Scientist: How does the starting antibody Fv sit on its target, a bacterial RNA-binding S4 domain-containing protein?

Target: MEEIRITTEYIKLDALLKLCGVVITGGQAKAAIQDGHVQVNGELCTMRGRKIRAGDSVQVAGRGFKVEKCL

Starting design: VH: QITLKESGPTLVKPTQTLTLTCTFSGFSLSTSTVEVSWIRQPPGKALEWLAVILLRIKMTNNPSLKSRLTVTKDTSKNQVVLTMTNMDPVDTATYYCARAFKGSTFDYWGQGTLVTVSS VL: DIQMTQSPSSLSTSVGDRVTITCRASQGISKRLAWYQQKPGKAPKLLIYEASKLQSGVASRFSGSGSGTDFTFTISSLQPEDVATYFCQQTLDHPGTFGQGTKLEIK

The two are predicted to dock like this:
Amino acid sequence: MEEIRITTEYIKLDALLKLCGVVITGGQAKAAIQDGHVQVNGELCTMRGRKIRAGDSVQVAGRGFKVEKCL
Amino acid sequence: QITLKESGPTLVKPTQTLTLTCTFSGFSLSTSTVEVSWIRQPPGKALEWLAVILLRIKMTNNPSLKSRLTVTKDTSKNQVVLTMTNMDPVDTATYYCARAFKGSTFDYWGQGTLVTVSS
Amino acid sequence: DIQMTQSPSSLSTSVGDRVTITCRASQGISKRLAWYQQKPGKAPKLLIYEASKLQSGVASRFSGSGSGTDFTFTISSLQPEDVATYFCQQTLDHPGTFGQGTKLEIK
Repeated sequence: MEEIRITTEYIKLDALLKLCGVVITGGQAKAAIQDGHVQVNGELCTMRGRKIRAGDSVQVAGRGFKVEKCL
Repeated sequence: QITLKESGPTLVKPTQTLTLTCTFSGFSLSTSTVEVSWIRQPPGKALEWLAVILLRIKMTNNPSLKSRLTVTKDTSKNQVVLTMTNMDPVDTATYYCARAFKGSTFDYWGQGTLVTVSS
Repeated sequence: DIQMTQSPSSLSTSVGDRVTITCRASQGISKRLAWYQQKPGKAPKLLIYEASKLQSGVASRFSGSGSGTDFTFTISSLQPEDVATYFCQQTLDHPGTFGQGTKLEIK
């Protein structure tokens, strides 16, 4: 499980996938999310604009990301 | 009409490199986001996930396998390729490629290819 | 890793009987569990995903239930073609681990 720290209240799911290096473009992020490759907190998520906050976990293609707030 | 088929050698000597190819029919790797995994099953034992490829993500099982495994895709040939170095008799297994469905559940599997590692 | 423990390891019963197989996760996995059927010499076939959802084209006699750590797979009325090994898989976290399997036979 990789840790990803954010300074904001949330990050959108598609932006998170770009930040983590999962995809290069927003179009790739949209496709991966809408095609059912992404879980949020253990549940399938097809909404690219899903707000991901500290404490949330995101899984995609065997990689897991735990989102944390900067202290 | 979606099918996956594994191809490659069925007998490999210890220390040799195994290269397996998964060929897809019924959909295109160039026009869709397809998550593909390699999974193996030693005779009489549980399935073991080896590697996955989706877009830029390439993941392999545990650190010892990570150094031995490479997964790549060739969208022009509609193929995914697994390379596994330094084969050992304990790596004898049936090797499958599988397409992920709804969060790492595998809805389409190849028929599997038995790879025997033996002197 | 999340360990998946199936029981029983093997089961022998009669055509028409209700079959129940259980799977326990070493930690909570919500409903991120799948069930597969594997006949000898064949690749696994997905039957159930998200603990209880029936895959398209799968007979309605197959069902699944559970959440958290304890999961149950059921065949309501065993048919001759159901002789196989059945596996659970956790789909929450990497690496997606499989149960050791349950061999189902007909008396």

Colleague: The structures and binding outcomes here are all computed predictions, not measurements. Numbering is sequential along each chain, and binder residues carry VH or VL. VH CDR-H2 covers a largely nonpolar patch around target V22, V60 and A61. VH CDR-H1 and CDR-H3 hydrogen-bond along target D35 to H37, while VL meets target Q39, G42 and G62.

Scientist: VH T33 touches target A31 and hydrogen-bonds to D35 and, through its backbone, H37. What does VH T33A do?

Colleague: It is predicted to be harmless, but brings no gain and is not kept. The alanine's placement is uncertain, though the outcome suggests the hydroxyl is dispensable.

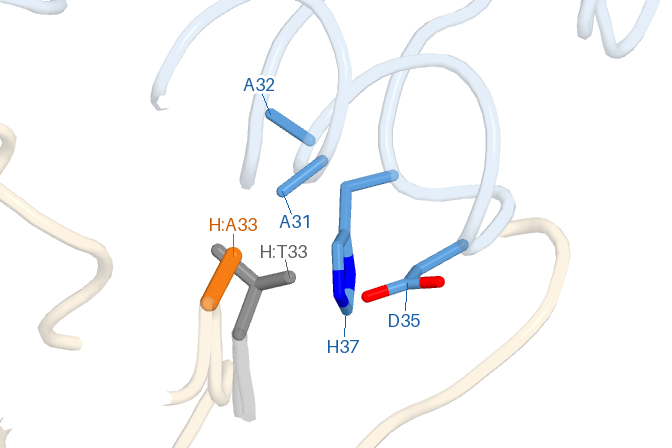
VH T33A near target A31, A32, D35 and H37, with the old side chain gray, the new one orange and target residues blue. Here and below, any dashes link polar atoms that lie close in one sampled model; only those that persist from model to model count as bonds in the text.

Scientist: What about VH T33A with VH M59E and VL H94D? The methionine rests against target R63, and the histidine bonds to target G62's backbone.

Colleague: The modelled interaction gets weaker. No reliable pose emerges. Two new acids may be costly to shield from water, but neither is tested alone.

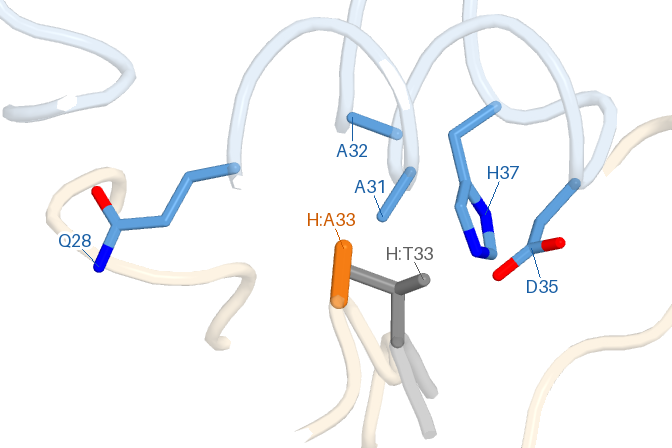
VH T33A with target Q28, A31, A32, D35 and H37.

Scientist: And VH T33A with VH E35L and VL H94Q? The glutamate hydrogen-bonds to target H37 and touches A61.

Colleague: This is expected to be a weaker binder. Its contacts are unresolved, but leucine cannot supply that hydrogen bond, which may contribute.

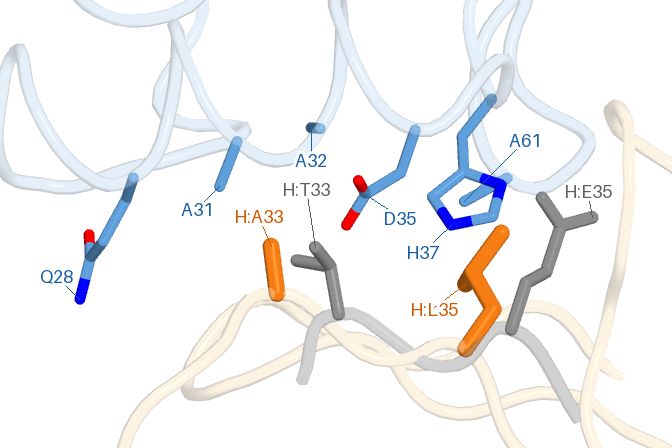
VH T33A and E35L with target Q28, A31, A32, D35, H37 and A61.

Scientist: Suppose that partner of target H37 changes alone, as VH E35R?

Colleague: That is predicted to be harmful. The arginine cannot be placed with confidence. Both replacements remove the acid, so the histidine probably prefers a carboxylate neighbor.

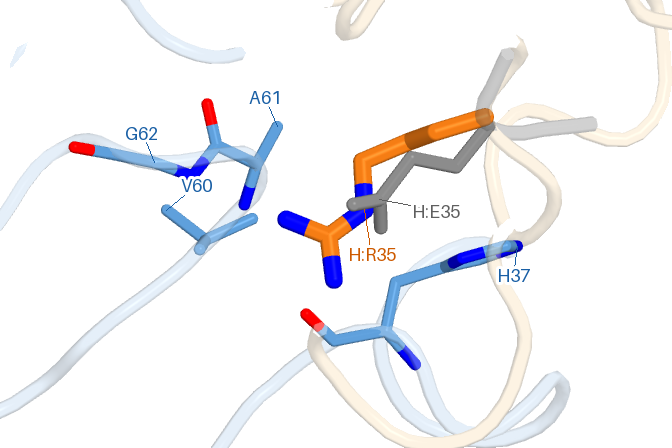
VH E35R, laid onto the earlier design's pose, with target H37, V60, A61 and G62.

Scientist: VH G103 bonds backbone to backbone with target G36. How does VH G103S fare?

Colleague: The modelled interface deteriorates. The new geometry is unclear, but such a close approach may need glycine's small size or flexibility.

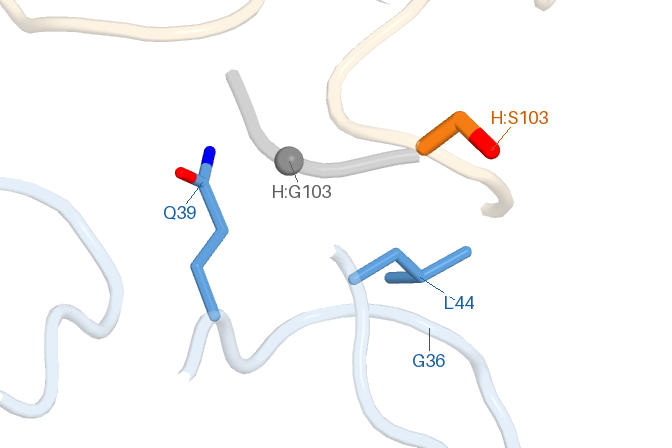
VH G103S with target G36, Q39 and L44.

Scientist: What if VH T33A and VL H94Q accompany VH R56I? That arginine lies along target V22, V23 and I24.

Colleague: The combination is expected to bind more weakly. Isoleucine might seem suited to those nonpolar neighbors, but without a dependable pose, the cause stays open.

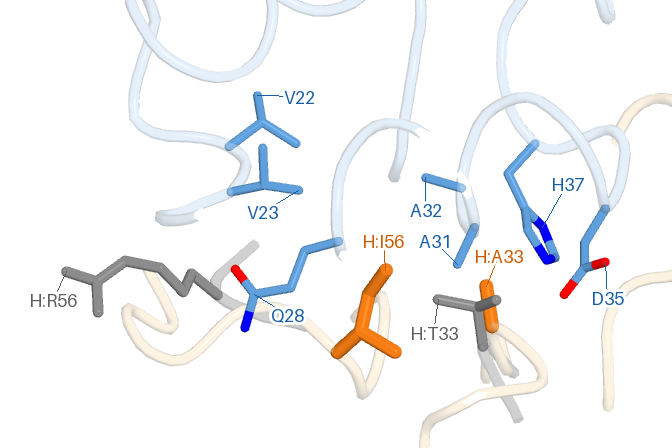
VH T33A and R56I with target V22, V23, Q28, A31, A32, D35 and H37.

Scientist: And VL H94Q alone, replacing the histidine bonded to target G62?

Colleague: The modelled interaction is essentially unchanged, so the start remains the working design. Glutamine touches target G62 without the hydrogen bond, suggesting that bond adds little.

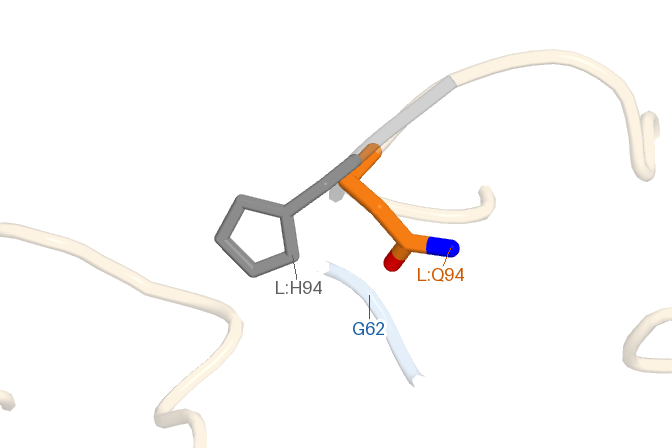
VL H94Q with target G62.

Scientist: VH L54 sits against target H37 and A61. What happens with VH L54F?

Colleague: It is expected to be a much stronger binder and becomes the working design. The ring keeps both neighbors and reaches target A32 and V60, probably filling a hollow that leucine leaves partly empty. VH R56 gains a backbone bond to target V22 and VH F101 meets target D35, although VH T33 loses its bond to target H37.

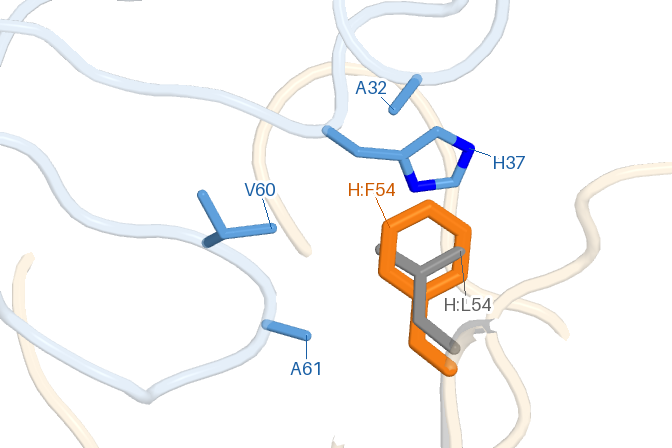
VH L54F with target A32, H37, V60 and A61.

Scientist: Nearby, VH I57 nestles among target V22, V60, A61 and R63. What about VH I57R?

Colleague: The modelled interface deteriorates sharply. The pose is uncertain, but a positive charge probably fits poorly among nonpolar groups and beside another arginine.

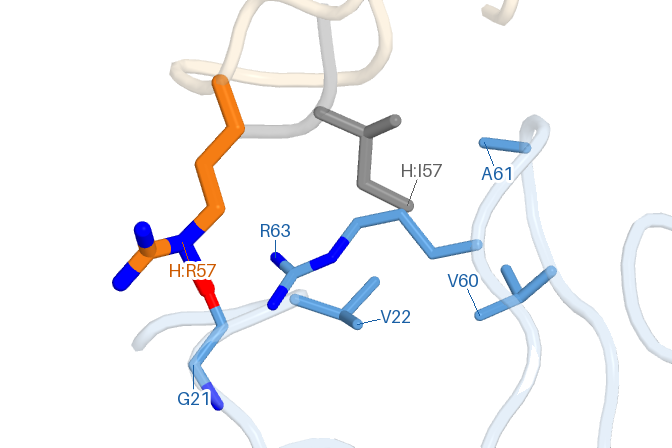
VH I57R with target G21, V22, V60, A61 and R63.

Scientist: And VH I57Y in that same spot?

Colleague: It is predicted to be harmful. Tyrosine retains only target R63, and VH R56 loses hold of target V22. This site seems to suit a compact aliphatic side chain.

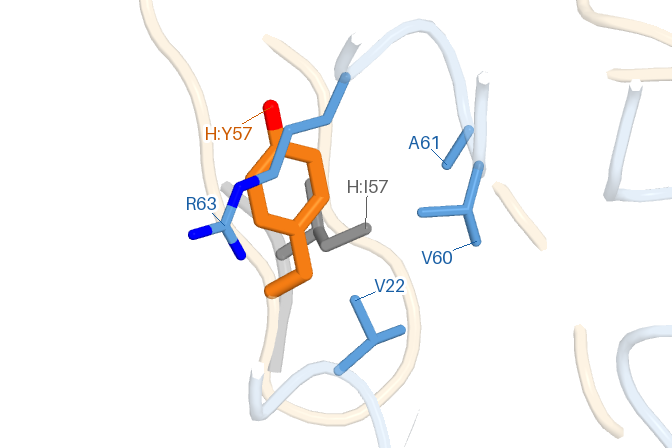
VH I57Y with target V22, V60, A61 and R63.

Scientist: Consider VH M59L, VL S30K and VL H94N together. In the working design, the methionine grazes target A61, G62 and R63, the serine bonds to target E43, and the histidine touches target A61 and G62.

Colleague: The modelled interaction gets stronger, and all three carry forward. Leucine settles against target G62 and R63, lysine bonds to target N41's backbone, and asparagine touches target G62. Snugger packing or lysine's reach could help, but the contributions cannot be separated.

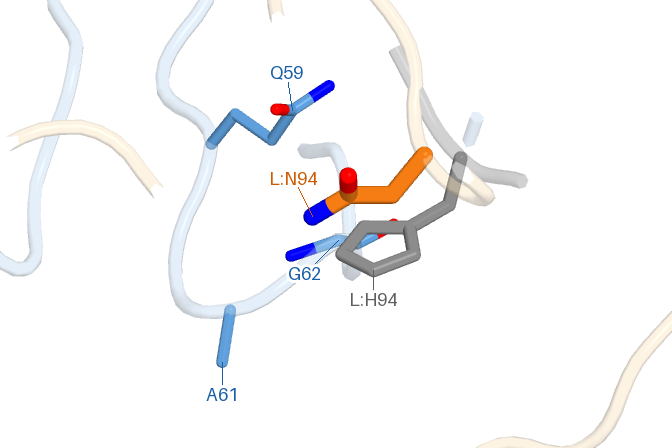
VL H94N with target Q59, A61 and G62.

Scientist: VL T91 bonds through its backbone to target Q39. What does VL T91L change?

Colleague: It is predicted to be helpful and joins the working design. The backbone bond persists, while VL R32 regains a bond to target Q39, VL K30 touches target G42 and VL E50 meets target L44. Leucine may act indirectly by positioning neighboring loops.

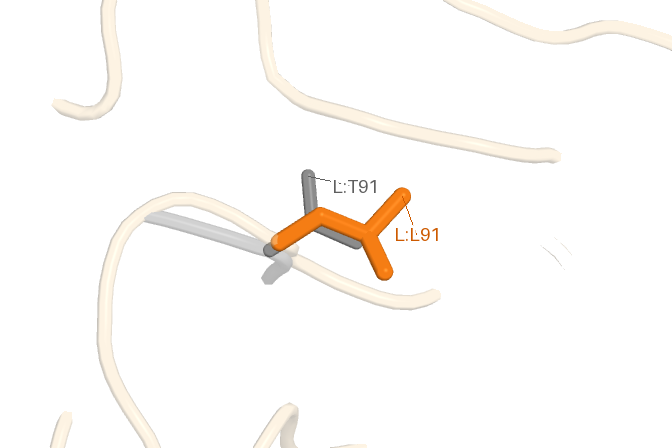
VL T91L, with no target residue close enough to draw.

Scientist: What about VH S104N with VL R32H and the reversal VL L91T? The serine skims target G36 and A61. The arginine and leucine bond to target Q39, and the arginine also touches G42.

Colleague: This is expected to be a far weaker binder. Asparagine only brushes target Q39 and Q59, histidine bonds to target G42's backbone, and threonine scarcely reaches Q39. Losing those bonds to target Q39 is a plausible cause, though no single mutation can be blamed.

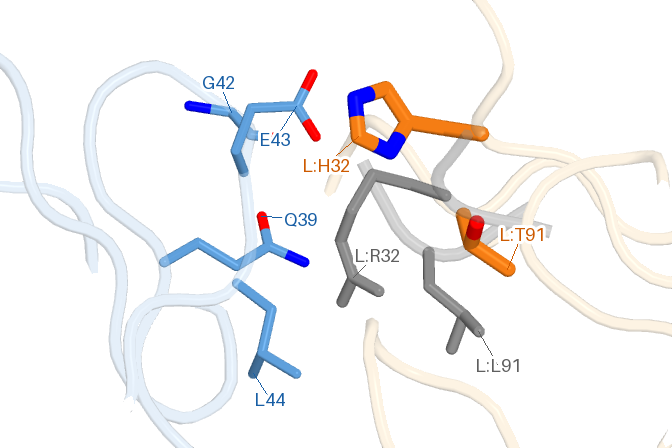
VL R32H and L91T with target Q39, G42, E43 and L44.

Scientist: VH R56 now rests against target I24. How does VH R56E compare?

Colleague: The modelled interaction gets much weaker. Yet glutamate touches target V22, V23 and I24 and makes a backbone bond with V22, so its contacts do not explain the loss. The charge reversal may be responsible.

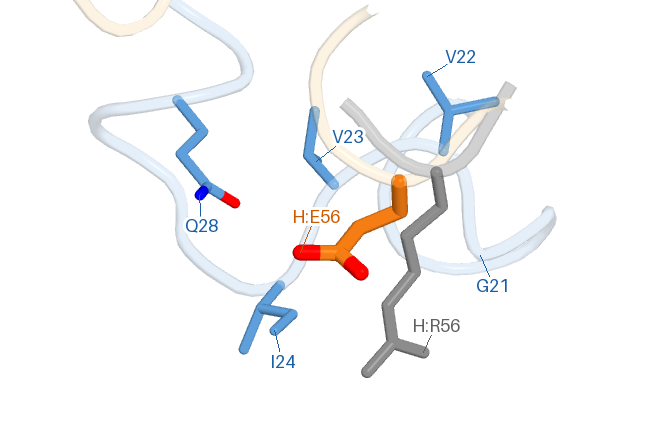
VH R56E with target G21, V22, V23, I24 and Q28.

Scientist: And VH T33H with VL R32H and VL E50D? The threonine contacts target Q28 and A31, the arginine target Q39 and G42, and the glutamate target L44.

Colleague: Together they are predicted to be very harmful. VH H33 keeps the same neighbors, VL H32 trades target Q39 for G42's backbone, and the shorter VL D50 makes no lasting contact. Both designs containing VL R32H fare badly, which implicates it without isolating it.

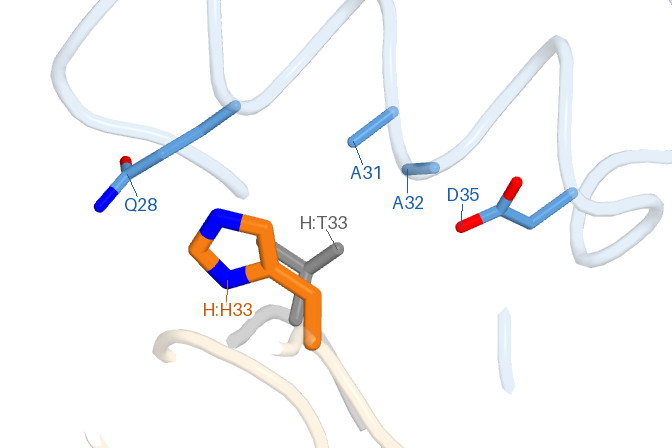
VH T33H with target Q28, A31, A32 and D35.

Scientist: VH L59 lies against target G62 and R63. What does VH L59I do?

Colleague: The modelled interface deteriorates, so leucine stays. The contacts are the same and offer no explanation. Branching nearer the backbone may fit less comfortably.

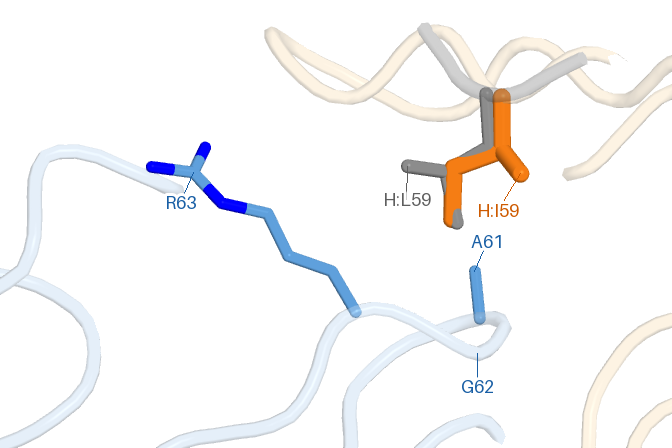
VH L59I with target A61, G62 and R63.

Scientist: Which design comes out best overall?

Colleague: The one carrying VH L54F and M59L with VL S30K, T91L and H94N. It is expected to be a much stronger binder than the start.

Final design: VH: QITLKESGPTLVKPTQTLTLTCTFSGFSLSTSTVEVSWIRQPPGKALEWLAVIFLRIKLTNNPSLKSRLTVTKDTSKNQVVLTMTNMDPVDTATYYCARAFKGSTFDYWGQGTLVTVSS VL: DIQMTQSPSSLSTSVGDRVTITCRASQGIKKRLAWYQQKPGKAPKLLIYEASKLQSGVASRFSGSGSGTDFTFTISSLQPEDVATYFCQQLLDNPGTFGQGTKLEIK

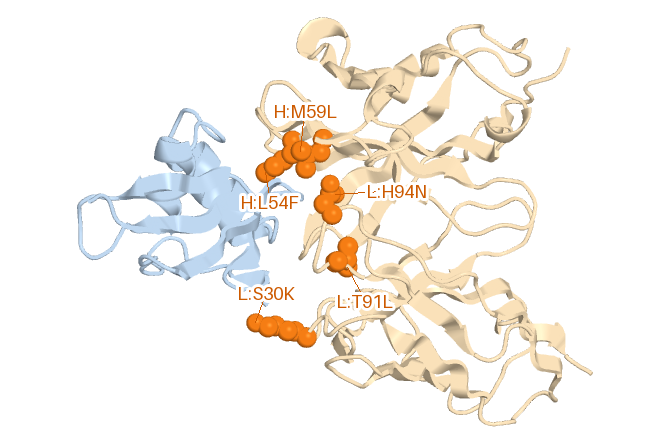
The final complex, with the target pale blue, the binder pale orange and side chains that differ from the start as orange spheres.

Scientist: So what does this target want from a binder?

Colleague: The predictions favor closely fitted hydrophobic side chains in CDR-H2: phenylalanine at VH 54 against target A32, H37, V60 and A61, isoleucine at VH 57 by target V22 and V60, and leucine at VH 59 by target G62 and R63. Around these, they favor glutamate at VH 35 for target H37, glycine at VH 103 for target G36, and leucine at VL 91, probably with arginine at VL 32, near target Q39. VH 33 tolerates alanine and VL 94 glutamine. They argue against reversing the charge at VH 35 or 56, putting charge or bulk at VH 57, using isoleucine at VH 59, and giving up the hydrogen bonds to target Q39.